The binder covered a surface of the Flavobacteriales ElaA protein formed by a helix rich in aromatic residues, a loop running into a second helix, and a polar flank beside them. It was a 90-residue minibinder that lay across this surface mainly through its fourth helix and C-terminal tail. All structures here were predicted, and every verdict on binding was computed from their interfaces rather than measured.

Target sequence: MPKSSNDLYKFILKKFNQLTVNELYNLLRLRNEVFIVEQKCPYQDLDNKDYKAHHLLIYKEEKLVAYSRIFPEKVSFNEASIGRIIVCKELRSTGLGKILMKKSIESLFAIHGEQPIRIGAQFYAVPFYKKFGFETDGDIYLEDHIEHIEMIRKIY

Starting binder: MRFASEETLKEGFKQLLYEVTGAEEGESEEEFVDEFVEENFEELLEILDDETYEKIANVKTEEDLAKLAEIIGEDVFDLAFDYLLSKLPQ

Predicted structure:
Amino acid sequence: MPKSSNDLYKFILKKFNQLTVNELYNLLRLRNEVFIVEQKCPYQDLDNKDYKAHHLLIYKEEKLVAYSRIFPEKVSFNEASIGRIIVCKELRSTGLGKILMKKSIESLFAIHGEQPIRIGAQFYAVPFYKKFGFETDGDIYLEDHIEHIEMIRKIY
Amino acid sequence: MRFASEETLKEGFKQLLYEVTGAEEGESEEEFVDEFVEENFEELLEILDDETYEKIANVKTEEDLAKLAEIIGEDVFDLAFDYLLSKLPQ
């Protein structure tokens, strides 16, 4: 049985000002559904950084099913970064998260050139991000009462 | 054929997740792993066939876990990673 593959997914990669109103609404609706409604956690997801980002949207059969936010250097960190990484609930366990992560890195390089990528990771997520070439860098810190650590993916 | 207790199967899935991620047991890692297995138990069961059910119900050694990970480790990782992505924004 094929795992989640690229053959049914449509990828859209746009700067903020290139998004249609419907694309913007769809991605914000997905972020709200996953990070706030599903998690039952008040969180200000609209952090005023979307204007500075490229937005990677993945569609299946005209439904937005995965998303990430890609920053150049000097927005969230000195290095470029990826955040707001989402797979919709219905497609979890299909391998779409791996596809999204690999495509996010590839897209970042296509937009901004090959360079180091920095993320802020929940500490328990470290083993997962290591599978994508990230290594821990720096000290554990608290964000929203959860332990975090920065990780960096160097150029290889 | 499928007579293992829920507790036995859940423990097997927890050990398997540590094996497939390479995570070490720590307080925050244990909390995530416990929550993941509890909230996704039905999905985890759907990954199993008769052979892998027998293997996970009878895990005794790290070699048992490694062999099981070769068969279903990617599916378990995919489920866990997608679950992780749903928890908090990065």

Each trial was compared with the incumbent, the best design up to that point.

Trial 1 made Phe77Ser in the binder's fourth helix, where the ring had packed against target Lys98, Phe128 and Lys131. The predicted affinity trailed the incumbent's by a wide margin. Serine only grazed target Phe128 and Lys131, and binder Ala23 and Phe32 also lost contacts. A small polar side chain probably left this nonpolar patch poorly covered.

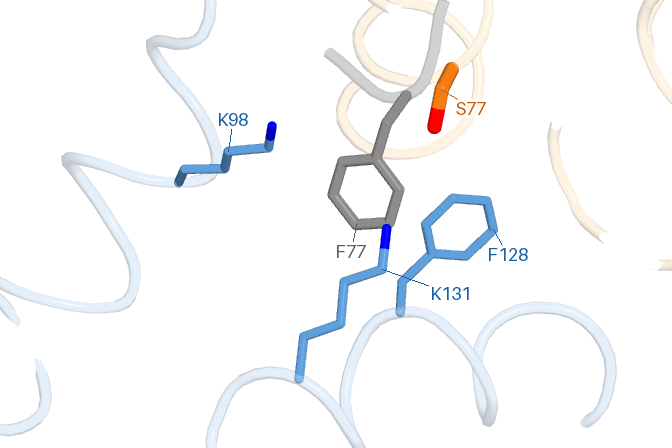
Phe77Ser beside target Lys98, Phe128 and Lys131, with the old side chain gray, the new one orange and target residues blue. Each close-up shows one of several predicted models, with close polar atoms joined by dashes; only those that persist from model to model count as bonds in the text.

Trial 2 combined Phe77Met with Pro89Arg in the tail, where proline had rested on target Phe35, Tyr43 and Arg84. On a quick computational pass, the pair seemed to hurt binding. Arginine gained a salt bridge to target Asp144 and a hydrogen bond to Gln39, but methionine kept only Phe128. Losing the ring may have outweighed the polar gains, though the substitutions were not separated.

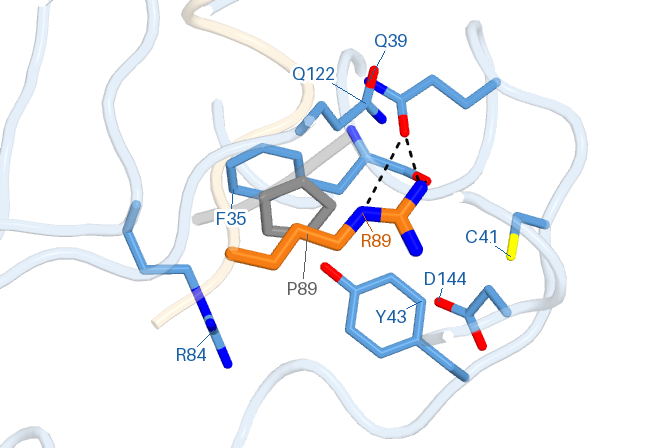
Pro89Arg among target Phe35, Gln39, Tyr43, Arg84 and Asp144.

Trial 3 paired Leu85Ile with Leu88Tyr. Binder Leu85 had touched target Ile85, while Leu88 had packed on target Gln122 and Ile146, its backbone hydrogen-bonded to Gln122. This variant was predicted to be a weaker binder than the incumbent. Both new residues kept the packing partners, but that hydrogen bond disappeared. The contacts gave no clear cause, although tyrosine may have been too bulky for the tail.

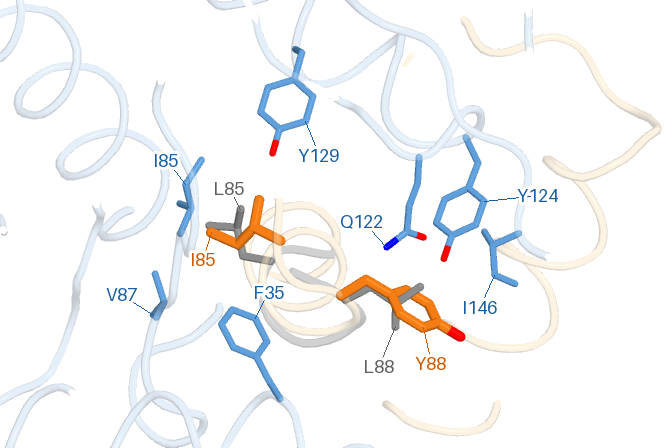
Leu88Tyr and Leu85Ile near target Ile85, Gln122 and Ile146.

Trial 4 introduced Ala23Glu, at a loop position touching target Pro127, and Leu84Phe, where leucine had nestled against target Tyr124, Ala125 and Phe128. With both, the modelled complex was less stable. Glutamate still met Pro127, but phenylalanine retained only Phe128, which binder Phe32 no longer reached. The rigid ring may have fitted this niche less well than leucine.

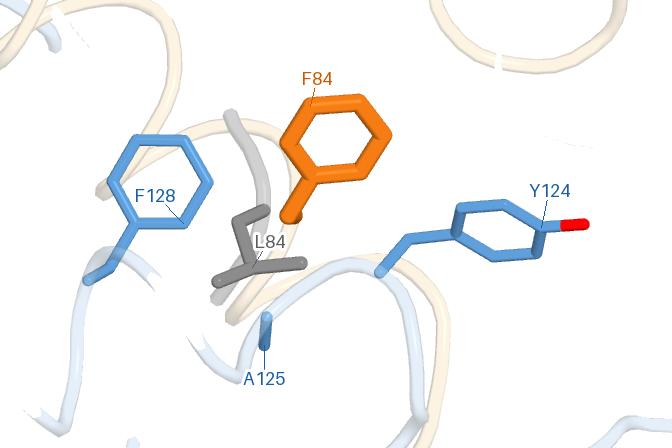
Leu84Phe beside target Tyr124, Ala125 and Phe128.

Trial 5 made Leu79Ile, next to target Ser93, and Leu88Gly, removing the side chain that had lain on target Gln122 and Ile146. The calculations indicated that the pair favored complex formation, and it became the incumbent. Isoleucine stayed on Ser93, while glycine merely brushed target Phe35 and Gln39. Binder Leu17, Glu43 and Phe77 gained packing on target Phe128, Ser93 and Phe132, respectively. A more flexible tail may have let the helices settle, but neither substitution was tested alone.

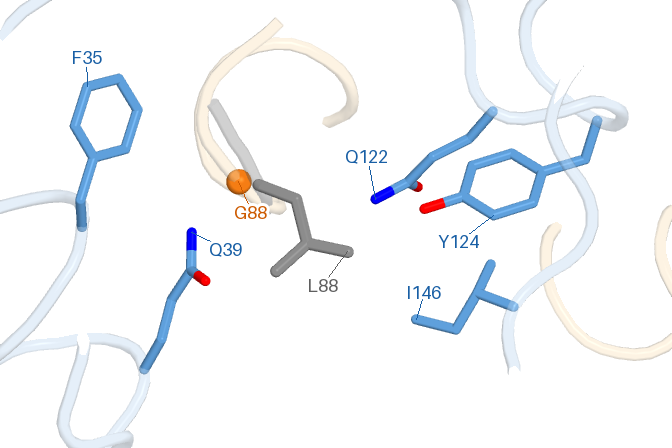
Leu88Gly near target Phe35, Gln39, Gln122 and Ile146.

Trial 6 joined Thr21Val in the first helix to Glu43Asp in the second; the old residues had touched target Phe128 and Ser93, respectively. The predicted affinity exceeded the incumbent's, and both were carried forward. Valine packed on target Pro127 as well as Phe128, and aspartate added a hydrogen bond to Ser93. Either could have helped, since valine traded a hydroxyl for a methyl on a nonpolar patch and the shorter acid apparently met the serine well.

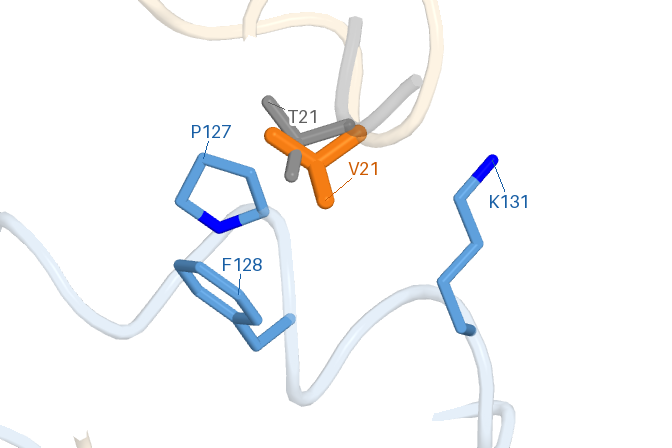
Thr21Val beside target Pro127, Phe128 and Lys131.

Trial 7 tested Glu74Tyr with Asp82Tyr, both in the fourth helix. Glu74 had only skimmed target Lys3 and Lys98, whereas Asp82 had hydrogen-bonded to the target backbone from Ser93 through Gly97. A first look at the prediction suggested severe harm to binding, and no reliable pose emerged. Backbone amides at the start of a helix suit a compact carboxylate, which tyrosine probably could not replace.

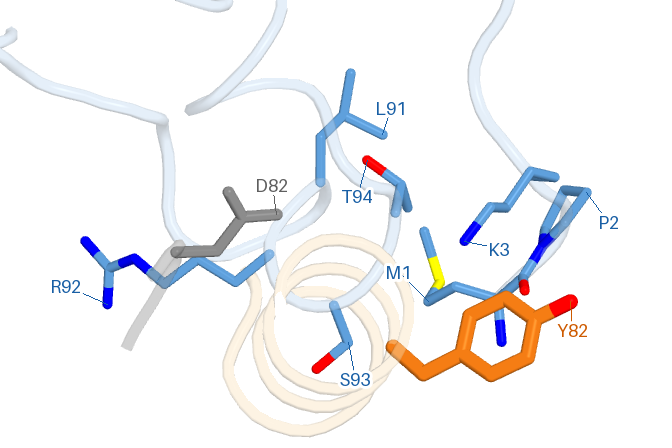
Asp82Tyr overlaid on the incumbent's pose, near target Leu91, Arg92, Ser93 and Thr94.

Trial 8 made Asp78Ser and Ala80Met. Asp78 had formed salt bridges with target Lys3 and Lys98, and Ala80 had sat against target Phe128. The variant was predicted to be a far weaker binder and could not be placed with confidence. Lost charge pairing, crowding by methionine, or both could have been responsible.

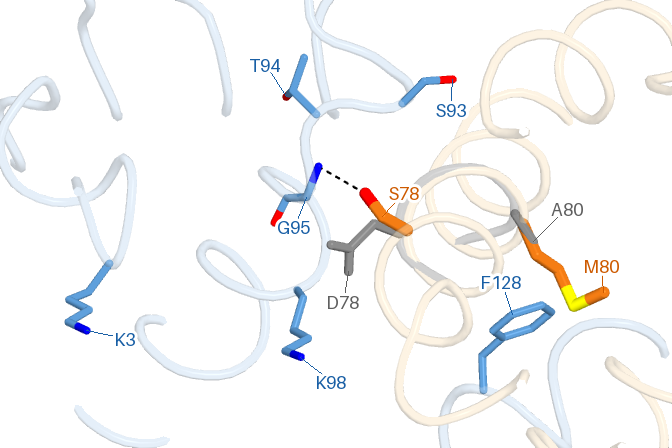
Asp78Ser and Ala80Met with target Lys3, Gly95, Lys98 and Phe128.

Trial 9 combined Leu85Lys with Ser86Thr. The leucine had packed on target Ile85, and the serine had touched target Arg92 while its backbone bonded to Gln39. With these substitutions, the computed complex was much less stable. Lysine lay against target Glu38 and Gln39 instead, threonine bonded to the target's Ile85 backbone, and binder Pro89 left target Phe35 and Tyr43. A charge at a nonpolar position may have forced the end of the helix to rearrange.

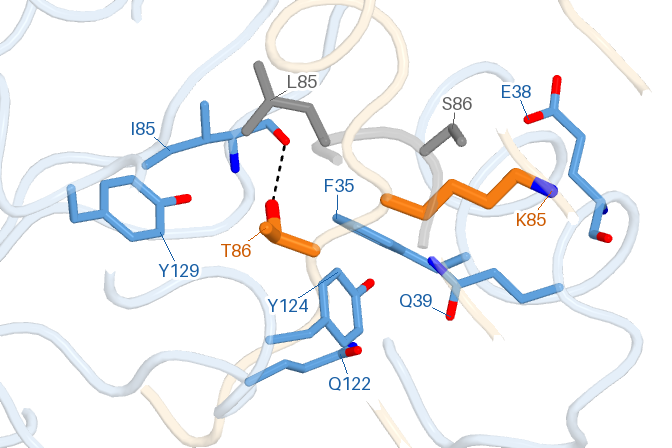
Leu85Lys and Ser86Thr near target Glu38, Gln39, Ile85 and Tyr124.

Trial 10 paired Glu29Asp, at a second-helix position resting on target Tyr124, with Glu74Arg, at the fringe of target Lys3 and Lys98. The calculations indicated that these strongly disfavored complex formation, leaving no trustworthy pose. Aspartate may have been too short to cover the tyrosine, and arginine would have brought positive charge toward the lysines.

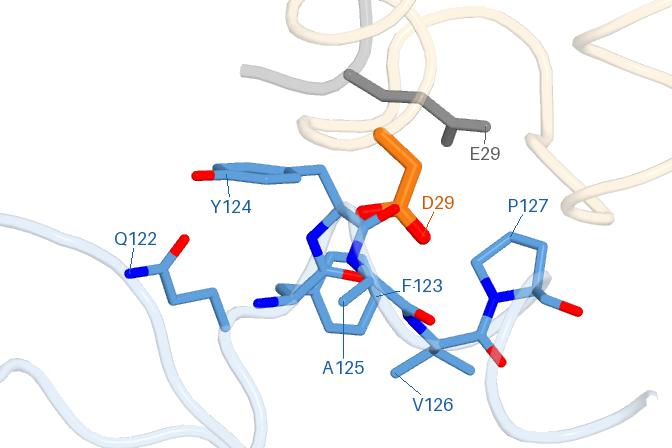
Glu29Asp overlaid on the incumbent's pose, near target Phe123, Tyr124 and Pro127.

Trial 11 made Glu29Ser and Ile79Glu, replacing residues that had packed on target Tyr124 and Ser93, respectively. The predicted affinity fell far below the incumbent's, and the binder's placement was uncertain. Serine offered little surface for the ring, while glutamate added an acid among binder Asp43, Asp78 and Asp82. Either might have been costly.

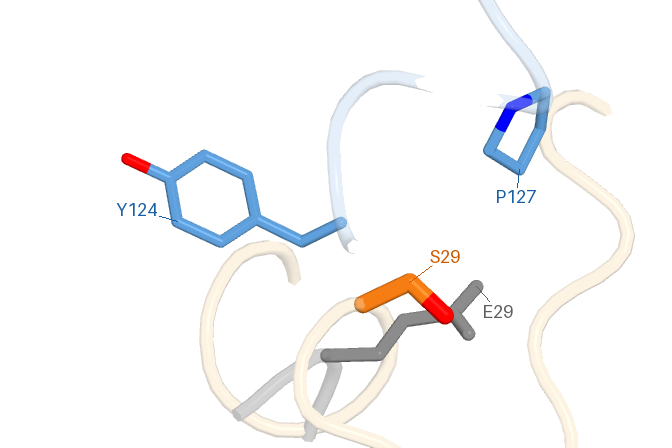
Glu29Ser overlaid on the incumbent's pose, beside target Tyr124 and Pro127.

Trial 12 tested Val21Gln alone, where valine had covered target Pro127 and Phe128. A quick reading of the model suggested that it hurt binding. Glutamine kept both partners; binder Glu27 gained a salt bridge to target Lys130, while binder Asp78 lost its bridge to Lys3. A polar amide probably suited this hydrophobic spot less than valine did.

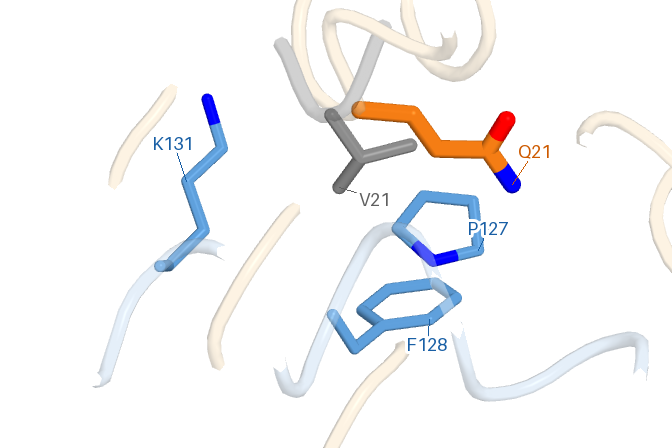
Val21Gln beside target Pro127, Phe128 and Lys131.

Trial 13 combined Ser86Ile with Pro89Met. The serine had contacted target Gln39 and Arg92, and the proline target Phe35, Tyr43 and Arg84. This variant was modelled as a much weaker binder. Isoleucine kept the serine's contacts and added target Val34, but methionine moved to target Ile85, Met101, Ile119 and Tyr129. The tail had evidently been rerouted, and its new hydrophobic packing apparently did not compensate.

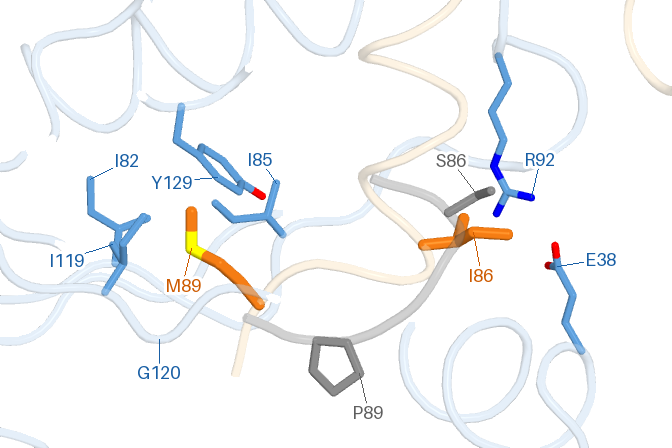
Pro89Met and Ser86Ile, with the old binder overlaid on the new pose, near target Ile85, Arg92, Ile119 and Tyr129.

Trial 14 introduced Ser28Glu, at a second-helix position just within reach of target Tyr124 and Glu147, and Ile79Phe, beside target Ser93. With both in place, the complex was expected to be far less stable. Glutamate packed on target Phe123 but came close to the like charge of Glu147. Phenylalanine stayed on Ser93, while binder Asp43 lost its packing there. Repulsion and crowding were both plausible causes.

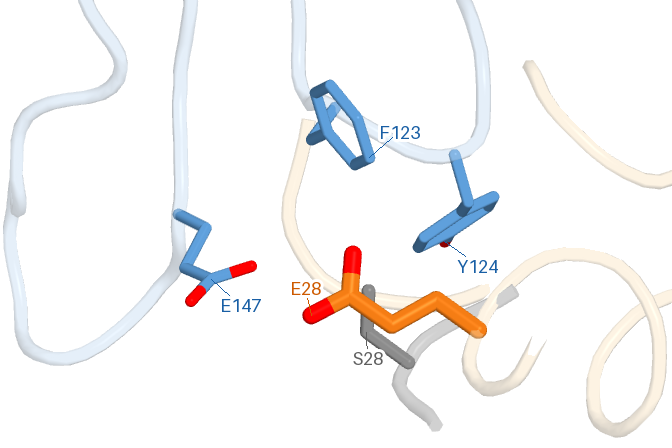
Ser28Glu near target Phe123, Tyr124 and Glu147.

Trial 15 made Asp82Tyr by itself, replacing the aspartate that had packed on target Arg92 and Gly95 and bonded to the Ser93–Gly97 backbone. The calculations indicated that it strongly disfavored complex formation, and no dependable pose was found. This substitution was therefore enough to explain trial 7, probably through the lost backbone bonds and added bulk. The effect of Glu74Tyr remained unknown.

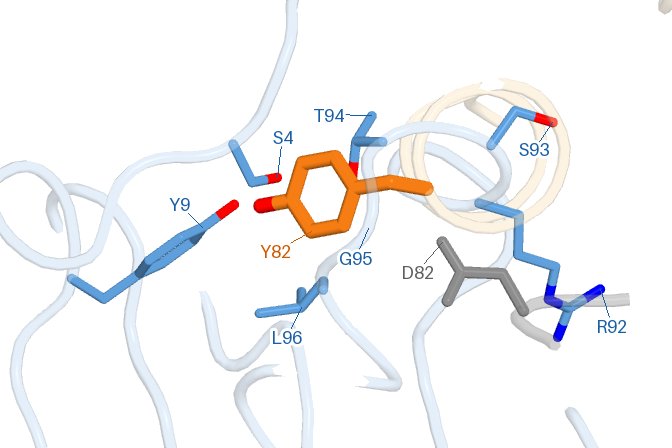
Asp82Tyr overlaid on the incumbent's pose, beside target Arg92 through Leu96.

Trial 16 tested Glu29Met, where glutamate had lain against target Tyr124. The predicted affinity exceeded the incumbent's, and the substitution was kept. Methionine packed on the same ring, although binder Asp78 lost its salt bridge to target Lys3. A long, uncharged side chain probably suited the aromatic surface better, consistent with the poor results for the pairs containing aspartate or serine here.

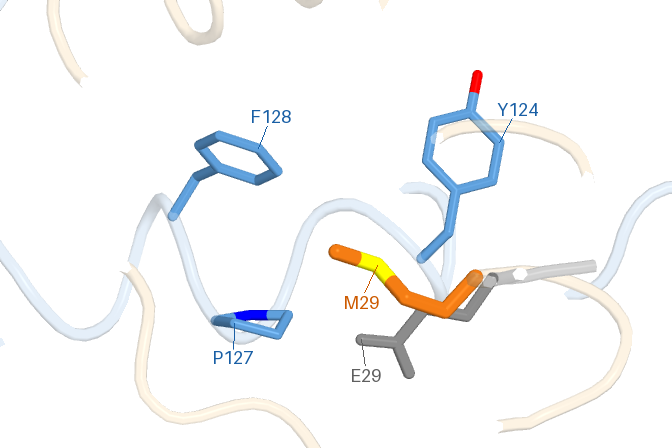
Glu29Met beside target Tyr124, Pro127 and Phe128.

The best design carried Thr21Val, Glu29Met, Glu43Asp, Leu79Ile and Leu88Gly. It was predicted to bind far better than the starting design, with a confidently modelled interface.

Final binder: MRFASEETLKEGFKQLLYEVVGAEEGESMEEFVDEFVEENFEDLLEILDDETYEKIANVKTEEDLAKLAEIIGEDVFDIAFDYLLSKGPQ

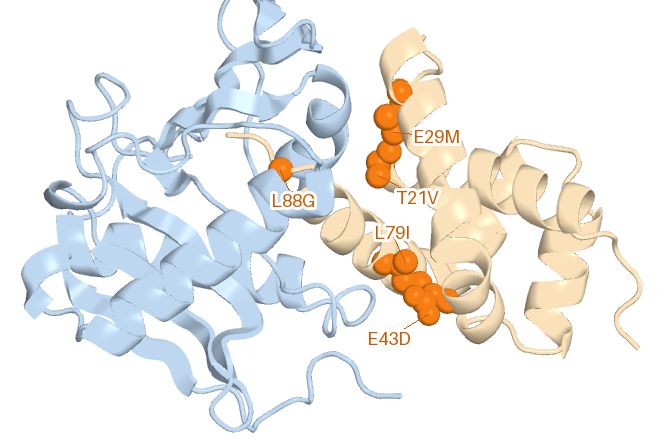
The final complex, with the target pale blue, the binder pale orange and side chains that differ from the start shown as orange spheres.

The predictions favored nonpolar cover for the target's Tyr124–Phe132 face, supplied by binder Val21, Met29, Phe77 and Leu84. Binder Phe81 packed broadly there too, but was never varied. At the target's Ser93–Gly97 backbone they favored a compact acid, binder Asp82. Weaker evidence, from paired substitutions, supported binder Asp78 facing target Lys98, Asp43 and Ile79 beside target Ser93, a small Ala80 against target Phe128, and Leu85 on target Ile85. Toward the tail, they preferred designs with binder Ser86, Gly88 and Pro89.

Single substitutions argued against serine at binder position 77, glutamine at 21 and tyrosine at 82. Paired ones cautioned against short polar residues at 29, charge or an aromatic ring at 79, lysine at 85, and an acid near target Glu147.